The starting design is a 125-residue nanobody directed at a RimJ/RimL family protein N-acetyltransferase from Bacteroidota. Its CDR2 and CDR3 sit against a target loop and the adjoining strands.

Target: MKILTESDRIYLREILPTDKHAMFELDSDPEVHTFLGNHPVKTIEEAVHQIEFIRDQYVKNGVGRLAIIEKSTNEFVGWAGLKLMTTPVNNRFGHYDLGYRLIKRYWGKGFATEAAYASLSYGFSTLGITEIYAIADCRNEASKKVLEKSGLKCVEQFDYEGVPHHWFEITKDVFQELKRNKS

Starting design: QVQLVESGGGLVQAGGSLRLACIASGRTSSLQVVAWFRQAPGKEREFVAAILFIVDFPYYGESVKGRFTISRDNAKNTVYLQMNRLKPEDTAVYFCAASAKGFGGSVGPSGYDFWGQGTQVTVSS

Modelled complex:
């Protein structure tokens, strides 16, 4: 097992084929998909396919969403991390998107913020990425708070697949300044 | 501090092919994306294609997808646009554009810092 990044309570590693039951729990929950187009998976085979798709991105792009593991329990909390966006979002393509998705029982505990911050640190410091972006449905106040607490700034609103979304940005320089000032 | 020069434009009959070249000079090691735009008389500049240097990934506008191919030759600091099955609607001045910004590419012209002078492509019916 290789830990790619971590925080106080969690570590992030590549998603593995053995995560299929946890991924199914995560992605079959309709409440997890409230702001994500409402297409929850219905079978374990769909979760396996999602894992294969993500793992292909590690090979192809050198980056992809990672499993969030709680240190004290070794339980799968959800996934977080960076994705290379190869189709346009807000008229931009080829950028790195920060995302996260947690199993519902882990909501409201600060895990998303820890995972987002750890993902930014990994992207800027280890992968040498210089700018990271994110989007959130304008109605998704919880996601907006996570992104803002992680240091991303909301810079505009745009239409994504017919739904208003916020566009968030952070640069490596801004992140390094925030990291230096954190105490 | 990047200069871009386009070449390869001209007159061609519908159904024909042309190959455009964009030659970059100056501080080219900082470039992250090169794109082609085109502008027909009386119209806005339209995104044609781009190639991202970080992952060597091509991206195409819908009107040219399947007919045009973008590629690069790193040794010559040159990006090519192979244009096949040309239509009269492809008639335009074609501009090469580039950016050193780290956000990837853009379908809008405001995403690019450096521009060439343009090369005319005319497709007769």
């Amino acid at each position: 097992m290789k830990i790619l990044t971590e925080s106080d309570r969690i570590y992030l590693r590549e998603i593995l084929p053995t995560d299929k039951h946890a991924m199914f729990e995560l992605d079959s929950d309709p409440e997890v998909h409230t702001f994500l187009g409402n297409h929850p998976v219905k079978t374990i085979e769909e979760a396996v396919h999602q894992i294969e798709f993500i793992r292909d991105q590690y090979v192809k792009n050198g980056v992809g969403r990672l499993a969030i593991i709680e240190k004290s329990t070794n339980e799968f909390v959800g996934w977080a991390g960076l994705k290379l966006m190869t189709t346009p979002v807000n008229n931009r393509f080829g950028h790195y998107d920060l995302g996260y998705r947690l199993i519902k029982r882990y909501w409201g505990k600060g895990f998303a913020t820890e995972a987002a911050y750890a993902s930014l640190s990994y992207g800027f410091s280890t992968l040498g990425i210089t700018e990271i972006y994110a989007i959130a449905d304008c109605r998704n106040e919880a996601s907006k708070k996570v992104l803002e607490k992680s240091g991303l700034k909301c810079v505009e609103q745009f239409d994504y697949e017919g739904v208003p979304h916020h566009w968030f940005e952070i640069t490596k320089d801004v992140f390094q300044e925030l990291k230096r000032n954190k105490s | 501090q990047v200069q871009l020069v386009e070449s390869g434009g001209g007159l061609v009959q519908a159904g024909g092919s042309l190959r455009l070249a964009c030659i970059a000079s100056g501080r080219t090691s900082s470039l992250q994306v090169v794109a082609w735009f085109r502008q027909a008389p009386g119209k806005e500049r339209e995104f044609v294609a781009a190639i991202l240097f970080i992952v060597d990934f091509p991206y195409y506008g819908e009107s040219v997808k399947g007919r045009f191919t973008i590629s690069r030759d790193n040794a010559k600091n040159t990006v090519y646009l192979q244009m096949n099955r040309l239509k009269p609607e492809d008639t335009a001045v074609y501009f090469c554009a580039a950016s050193a910004k780290g956000f990837g590419g853009s379908v809008g012209p405001s995403g690019y810092d450096f521009w060439g002078q343009g090369t005319q492509v005319t497709v007769s019916s």

All structures and effects on binding are computed estimates, and none has been measured. Numbering is sequential along each chain, not by an antibody scheme.

Target F93 lies among binder F47, A50, L52, Y59 and V107. In CDR2, L52, V55, F57 and Y59 meet target G94, L84, T86 and P88, respectively. In CDR3, G105 and V107 form backbone-to-backbone hydrogen bonds with target F93 and N91, S106 bonds to the N91 backbone, and F103 rests against target Y133. Each candidate mutates the best binder so far, called the reference, and is compared with it.

## Candidate 1: G102S

If G102S is made, binding is predicted to be essentially unchanged. This CDR3 glycine only grazes target T130 and E131, and serine makes equally marginal contact with E131 and Y133. The mutation is not kept.

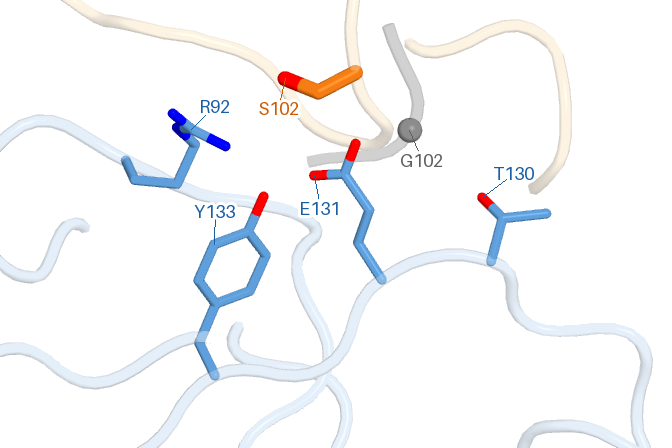
G102S with target R92, T130, E131 and Y133, showing the old side chain in gray, the new one in orange and target residues in blue. These views use one predicted model apiece and draw its polar contacts as dashes; some don't hold up in repeat predictions, and the text doesn't count them.

## Candidate 2: G104D, G105A, V107Y

After G104D, G105A and V107Y, predicted affinity stands below that of the reference, which is retained. These CDR3 residues originally run along target N91, F93 and G94, making the backbone pairing. Larger side chains may obstruct that close approach, but the candidate cannot be placed reliably.

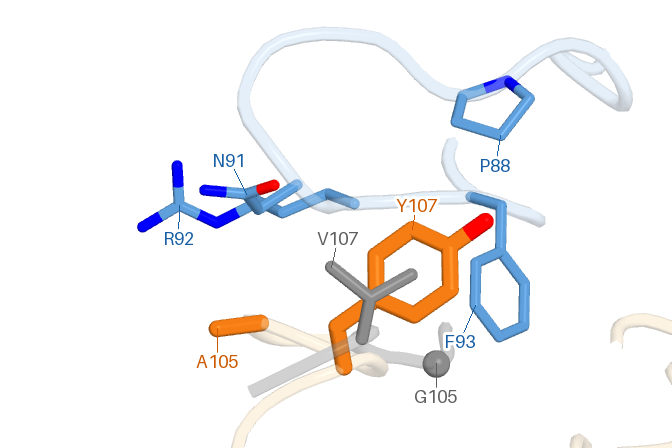
V107Y and G105A with target P88, N91, R92 and F93.

## Candidate 3: L52R, F57T, Y112H

With L52R, F57T and Y112H, affinity is expected to decrease sharply. In the reference, binder L52 covers target F93 and G94, F57 meets target T86, and Y112 skims F93. No dependable binding geometry emerges, possibly because arginine brings charge into the nonpolar surroundings of F93. The reference stays.

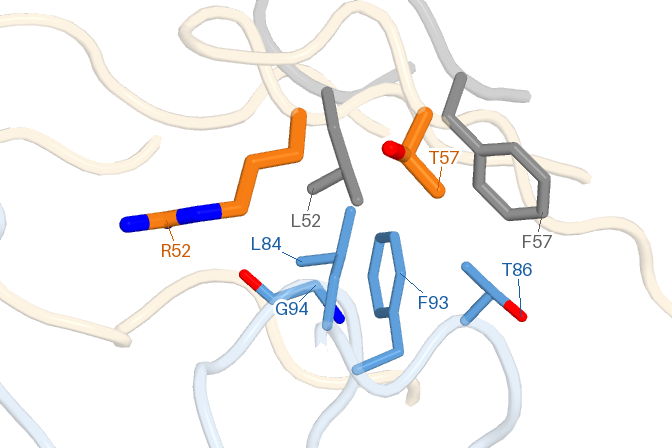
L52R and F57T with target L84, T86, F93 and G94.

## Candidate 4: F57L

F57L is evaluated alone, and the resulting binder is modelled to be about as tight as the reference. Leucine lies against target T86 as phenylalanine does, suggesting that this contact needs no aromatic ring. The reference is unchanged.

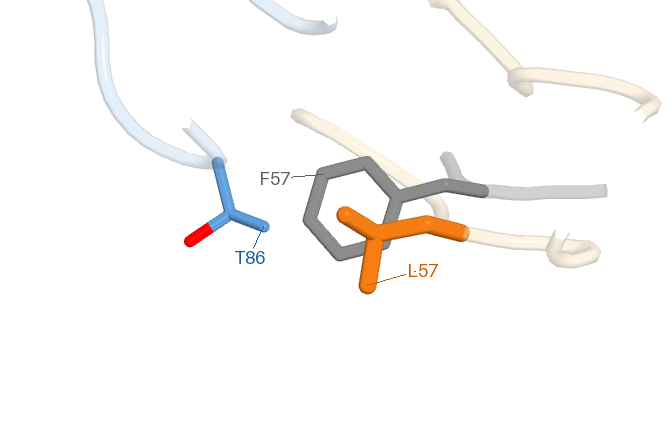
F57L beside target T86.

## Candidate 5: L52R, F103P, G105V

Once L52R, F103P and G105V are made, the binder is predicted to grip far more loosely, and the set is discarded. The original residues contact target F93, G94 and Y133, while the new arrangement is uncertain. Charge beside F93 could be responsible, as could the restrictions that proline and valine impose on the CDR3 backbone.

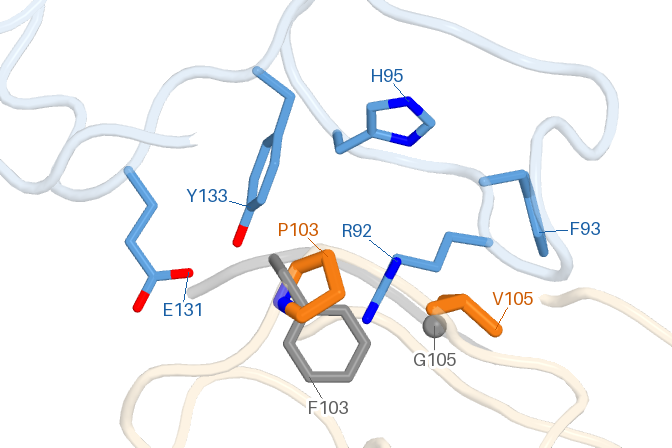
F103P and G105V with target R92, F93, H95, E131 and Y133.

## Candidate 6: Y59R, G102V, Y112Q

If Y59R, G102V and Y112Q are made, binding is expected to be severely compromised. Binder G102 and Y112 are peripheral, whereas Y59 leans on target P88 and F93. Aromatic rings suit both proline and phenylalanine, so losing Y59 is a plausible cause, though no reliable complex confirms it. None is kept.

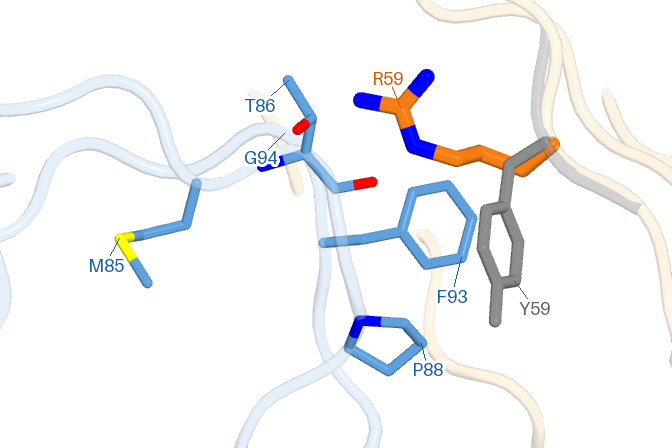
Y59R, laid onto the reference pose, with target M85, T86, P88, F93 and G94.

## Candidate 7: F57I

Computed affinity after F57I stands about level with that of the reference. Isoleucine gives up the contact with target T86 and only brushes target L84, which also loses its contact with binder V55. These contacts appear to contribute little, and the reference stays.

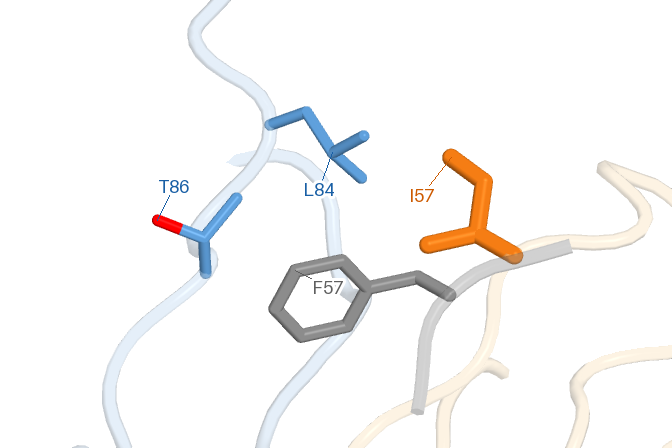
F57I with target L84 and T86.

## Candidate 8: F103W, G105E, S106F

With F103W, G105E and S106F, affinity is predicted to fall steeply. The replaced residues supply a contact with target Y133 and hydrogen bonds to the target backbone at F93 and N91. Added bulk may push CDR3 off this loop, although its new position is unresolved. The set is dropped.

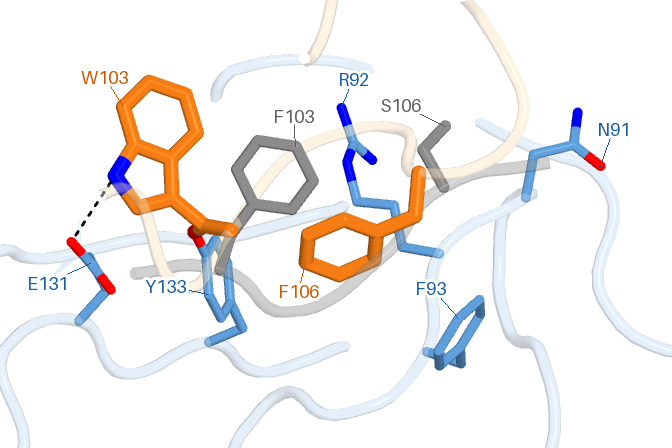
F103W and S106F with target N91, R92, F93, E131 and Y133.

## Candidate 9: S106L

S106L is evaluated alone, and the result is a tighter predicted binder. Serine's hydrogen bond to the target N91 backbone gives way to leucine lying against target R92. The backbone of binder F103 gains hydrogen bonds to target R92 and Y133, while binder V55 leaves target L84. Arginine's long hydrocarbon stem can suit leucine, and the new contacts presumably outweigh the losses. This candidate becomes the reference.

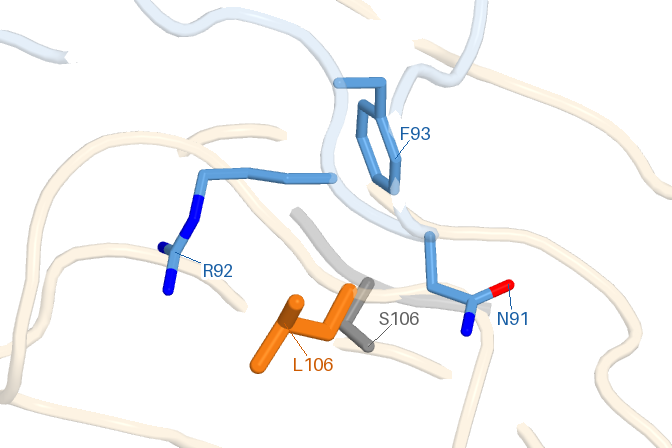
S106L with target N91, R92 and F93.

## Candidate 10: F57L, F103A, L106S

Once F57L, F103A and the reversion L106S are made, the binder is expected to grip more tightly than the reference. All three are carried forward.

The binder shifts position. Its residue 57 keeps target T86 but releases F93 and G94. A103 retains the backbone hydrogen bond to target R92, losing the bond to Y133 and the contact with Y96, and S106 again bonds to the target N91 backbone. Binder Y59 now rests on target T86 and bonds to its backbone, binder K101 bonds to the backbone of target L127, and binder V107 parts from F93. A smaller residue at 103 may let CDR3 settle differently, but that effect is not isolated.

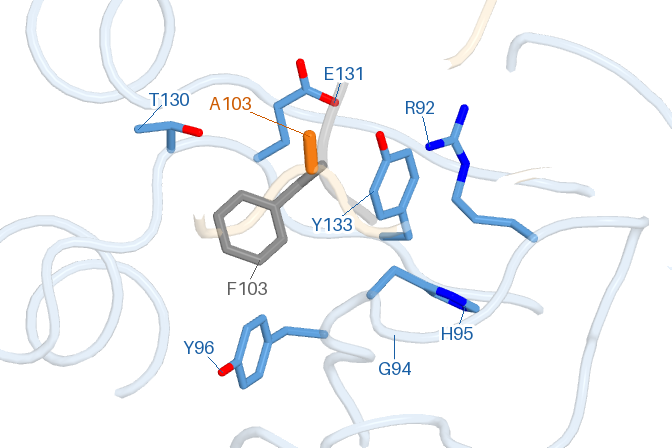
F103A with target R92, G94, H95, Y96, T130, E131 and Y133.

## Candidate 11: G102M, A103V, S106Y

If G102M, A103V and S106Y are made, binding is predicted to weaken. Position 102 remains peripheral. V103 exchanges the hydrogen bond to target R92 for contact with Y96 and E131, and Y106 lies against target N91 without serine's bond. The bonds to target T86 and L127 also disappear. Renewed contact of binder L52 and V107 with target F93 apparently cannot compensate, and the reference is retained.

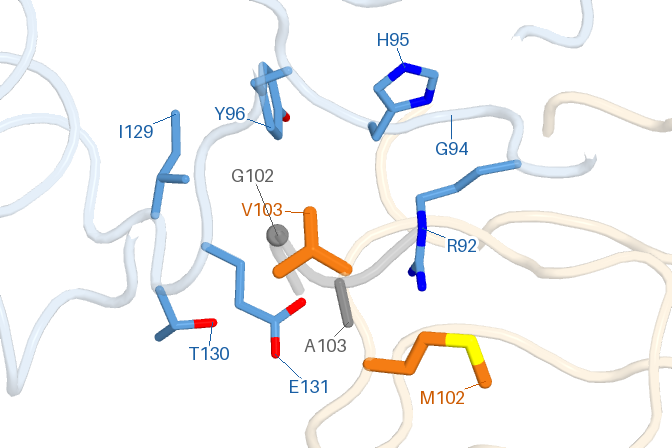
A103V and G102M with target R92, G94, H95, Y96, I129, T130 and E131.

## Candidate 12: P58K, G104S, G108L

After P58K, G104S and G108L, predicted affinity stands above that of the reference, and all three are adopted. Where G104 only skirts the target, S104 hydrogen-bonds to target R92 and nestles against R92, G94 and H95. L108 reaches target N91 from a previously unengaged position, while residue 58 has no consistent contact before or after.

The binder shifts again, bringing its L52, V55 and Y59 against target F93, L84 and T87, respectively, and losing the bonds to target T86 and L127. The small polar serine and the added leucine surface plausibly improve the fit, but their contributions cannot be separated.

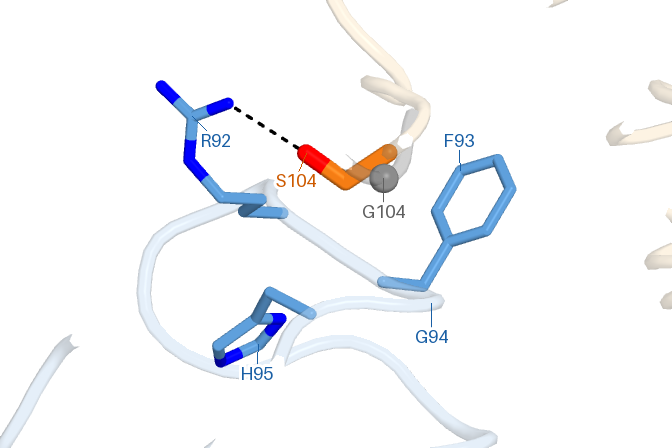
G104S with target R92, F93, G94 and H95.

## Candidate 13: L52F, V107S, L108K

With L52F, V107S and L108K, affinity is expected to decrease greatly, and the reference stays. F52 preserves contact with target F93 and G94, as K108 does with target N91. S107 adds hydrogen bonds to N91 but loses valine's nonpolar contact with N91 and F93. Binder Y59 moves from target T87 to T86, and binder S104 loses target G94. The extra hydrogen bonds may not repay the lost hydrophobic burial, although any of the three mutations could contribute.

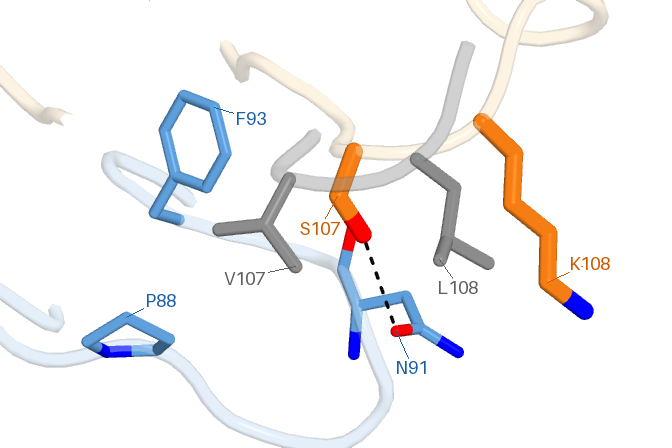
V107S and L108K with target P88, N91 and F93.

## Candidate 14: Y59E, K101Y, G105W

Y59E, K101Y and G105W are evaluated together, giving a far looser predicted binder that is not kept. Binder K101 originally just reaches target E131, whereas Y59 spans target T87, P88 and F93, and G105 pairs with the F93 backbone. The new contacts are uncertain, but a missing ring at 59 and crowding at 105 are likely liabilities.

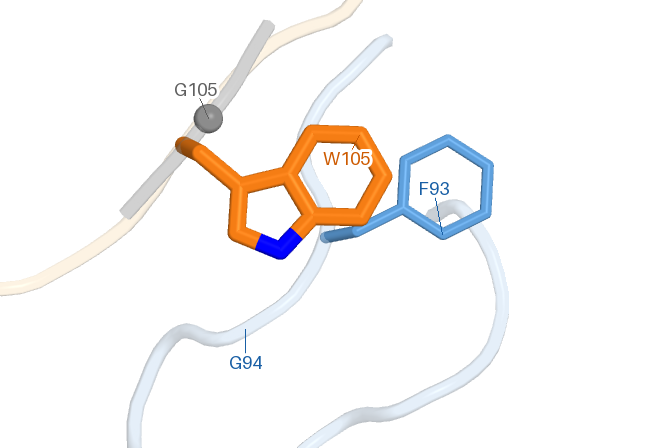
G105W with target F93 and G94.

## Candidate 15: L52Q, Y59K, G105E

Once L52Q, Y59K and G105E are made, the binder is predicted to hold the target far more loosely. All three original residues engage target F93. Polar or charged replacements probably suit its ring poorly, and no trustworthy placement is found. The reference is retained.

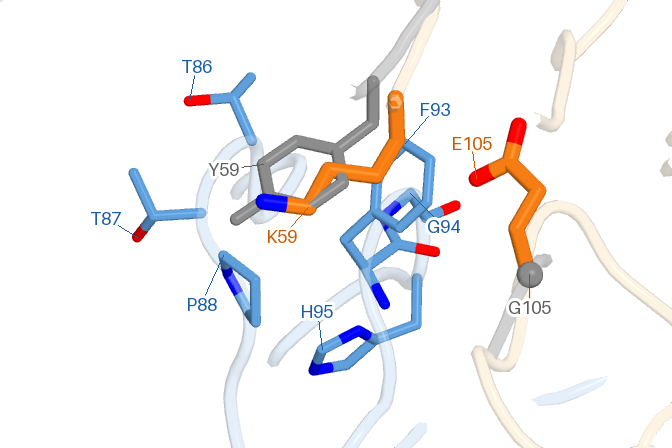
Y59K and G105E with target T86, T87, P88, F93, G94 and H95.

## Final design and target preferences

Candidate 12 is the best design overall, with a confidently modelled interface and far stronger predicted binding than the start. It carries F57L, P58K, F103A, G104S and G108L.

Final design: QVQLVESGGGLVQAGGSLRLACIASGRTSSLQVVAWFRQAPGKEREFVAAILFIVDLKYYGESVKGRFTISRDNAKNTVYLQMNRLKPEDTAVYFCAASAKGASGSVLPSGYDFWGQGTQVTVSS

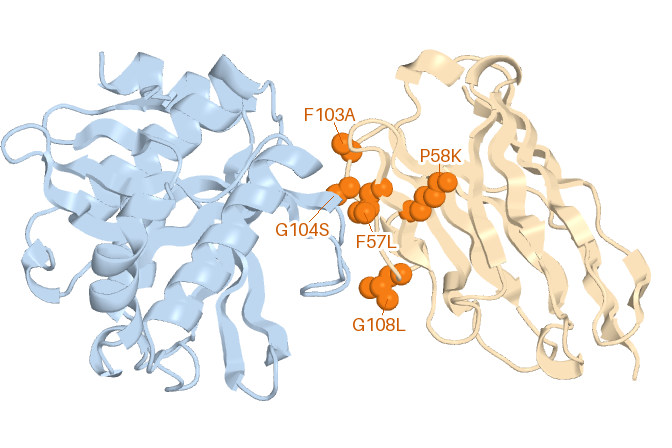
The final complex, with the target in pale blue, the binder in pale orange and side chains that differ from the start as orange spheres.

The predictions favor a binder that encloses target F93 and pairs with the backbone of its loop. Binder F47, A50, L52, Y59 and V107 provide the largely nonpolar enclosure, with aliphatic side chains at 52 and 107 and an aromatic ring at 59. G105 and V107 supply the backbone pairing. Around them, the favored combination has alanine at 103, a small polar serine at 104 facing target R92, and leucine at 108 against target N91. Position 106 accepts serine or leucine depending on context, and 57 tolerates several hydrophobic residues.

The predictions disfavor replacing G105, placing polar or charged residues at 52, 59 or 107, and putting aromatic rings at 106. These cautions are inferences, since each comes from mutations made in combination.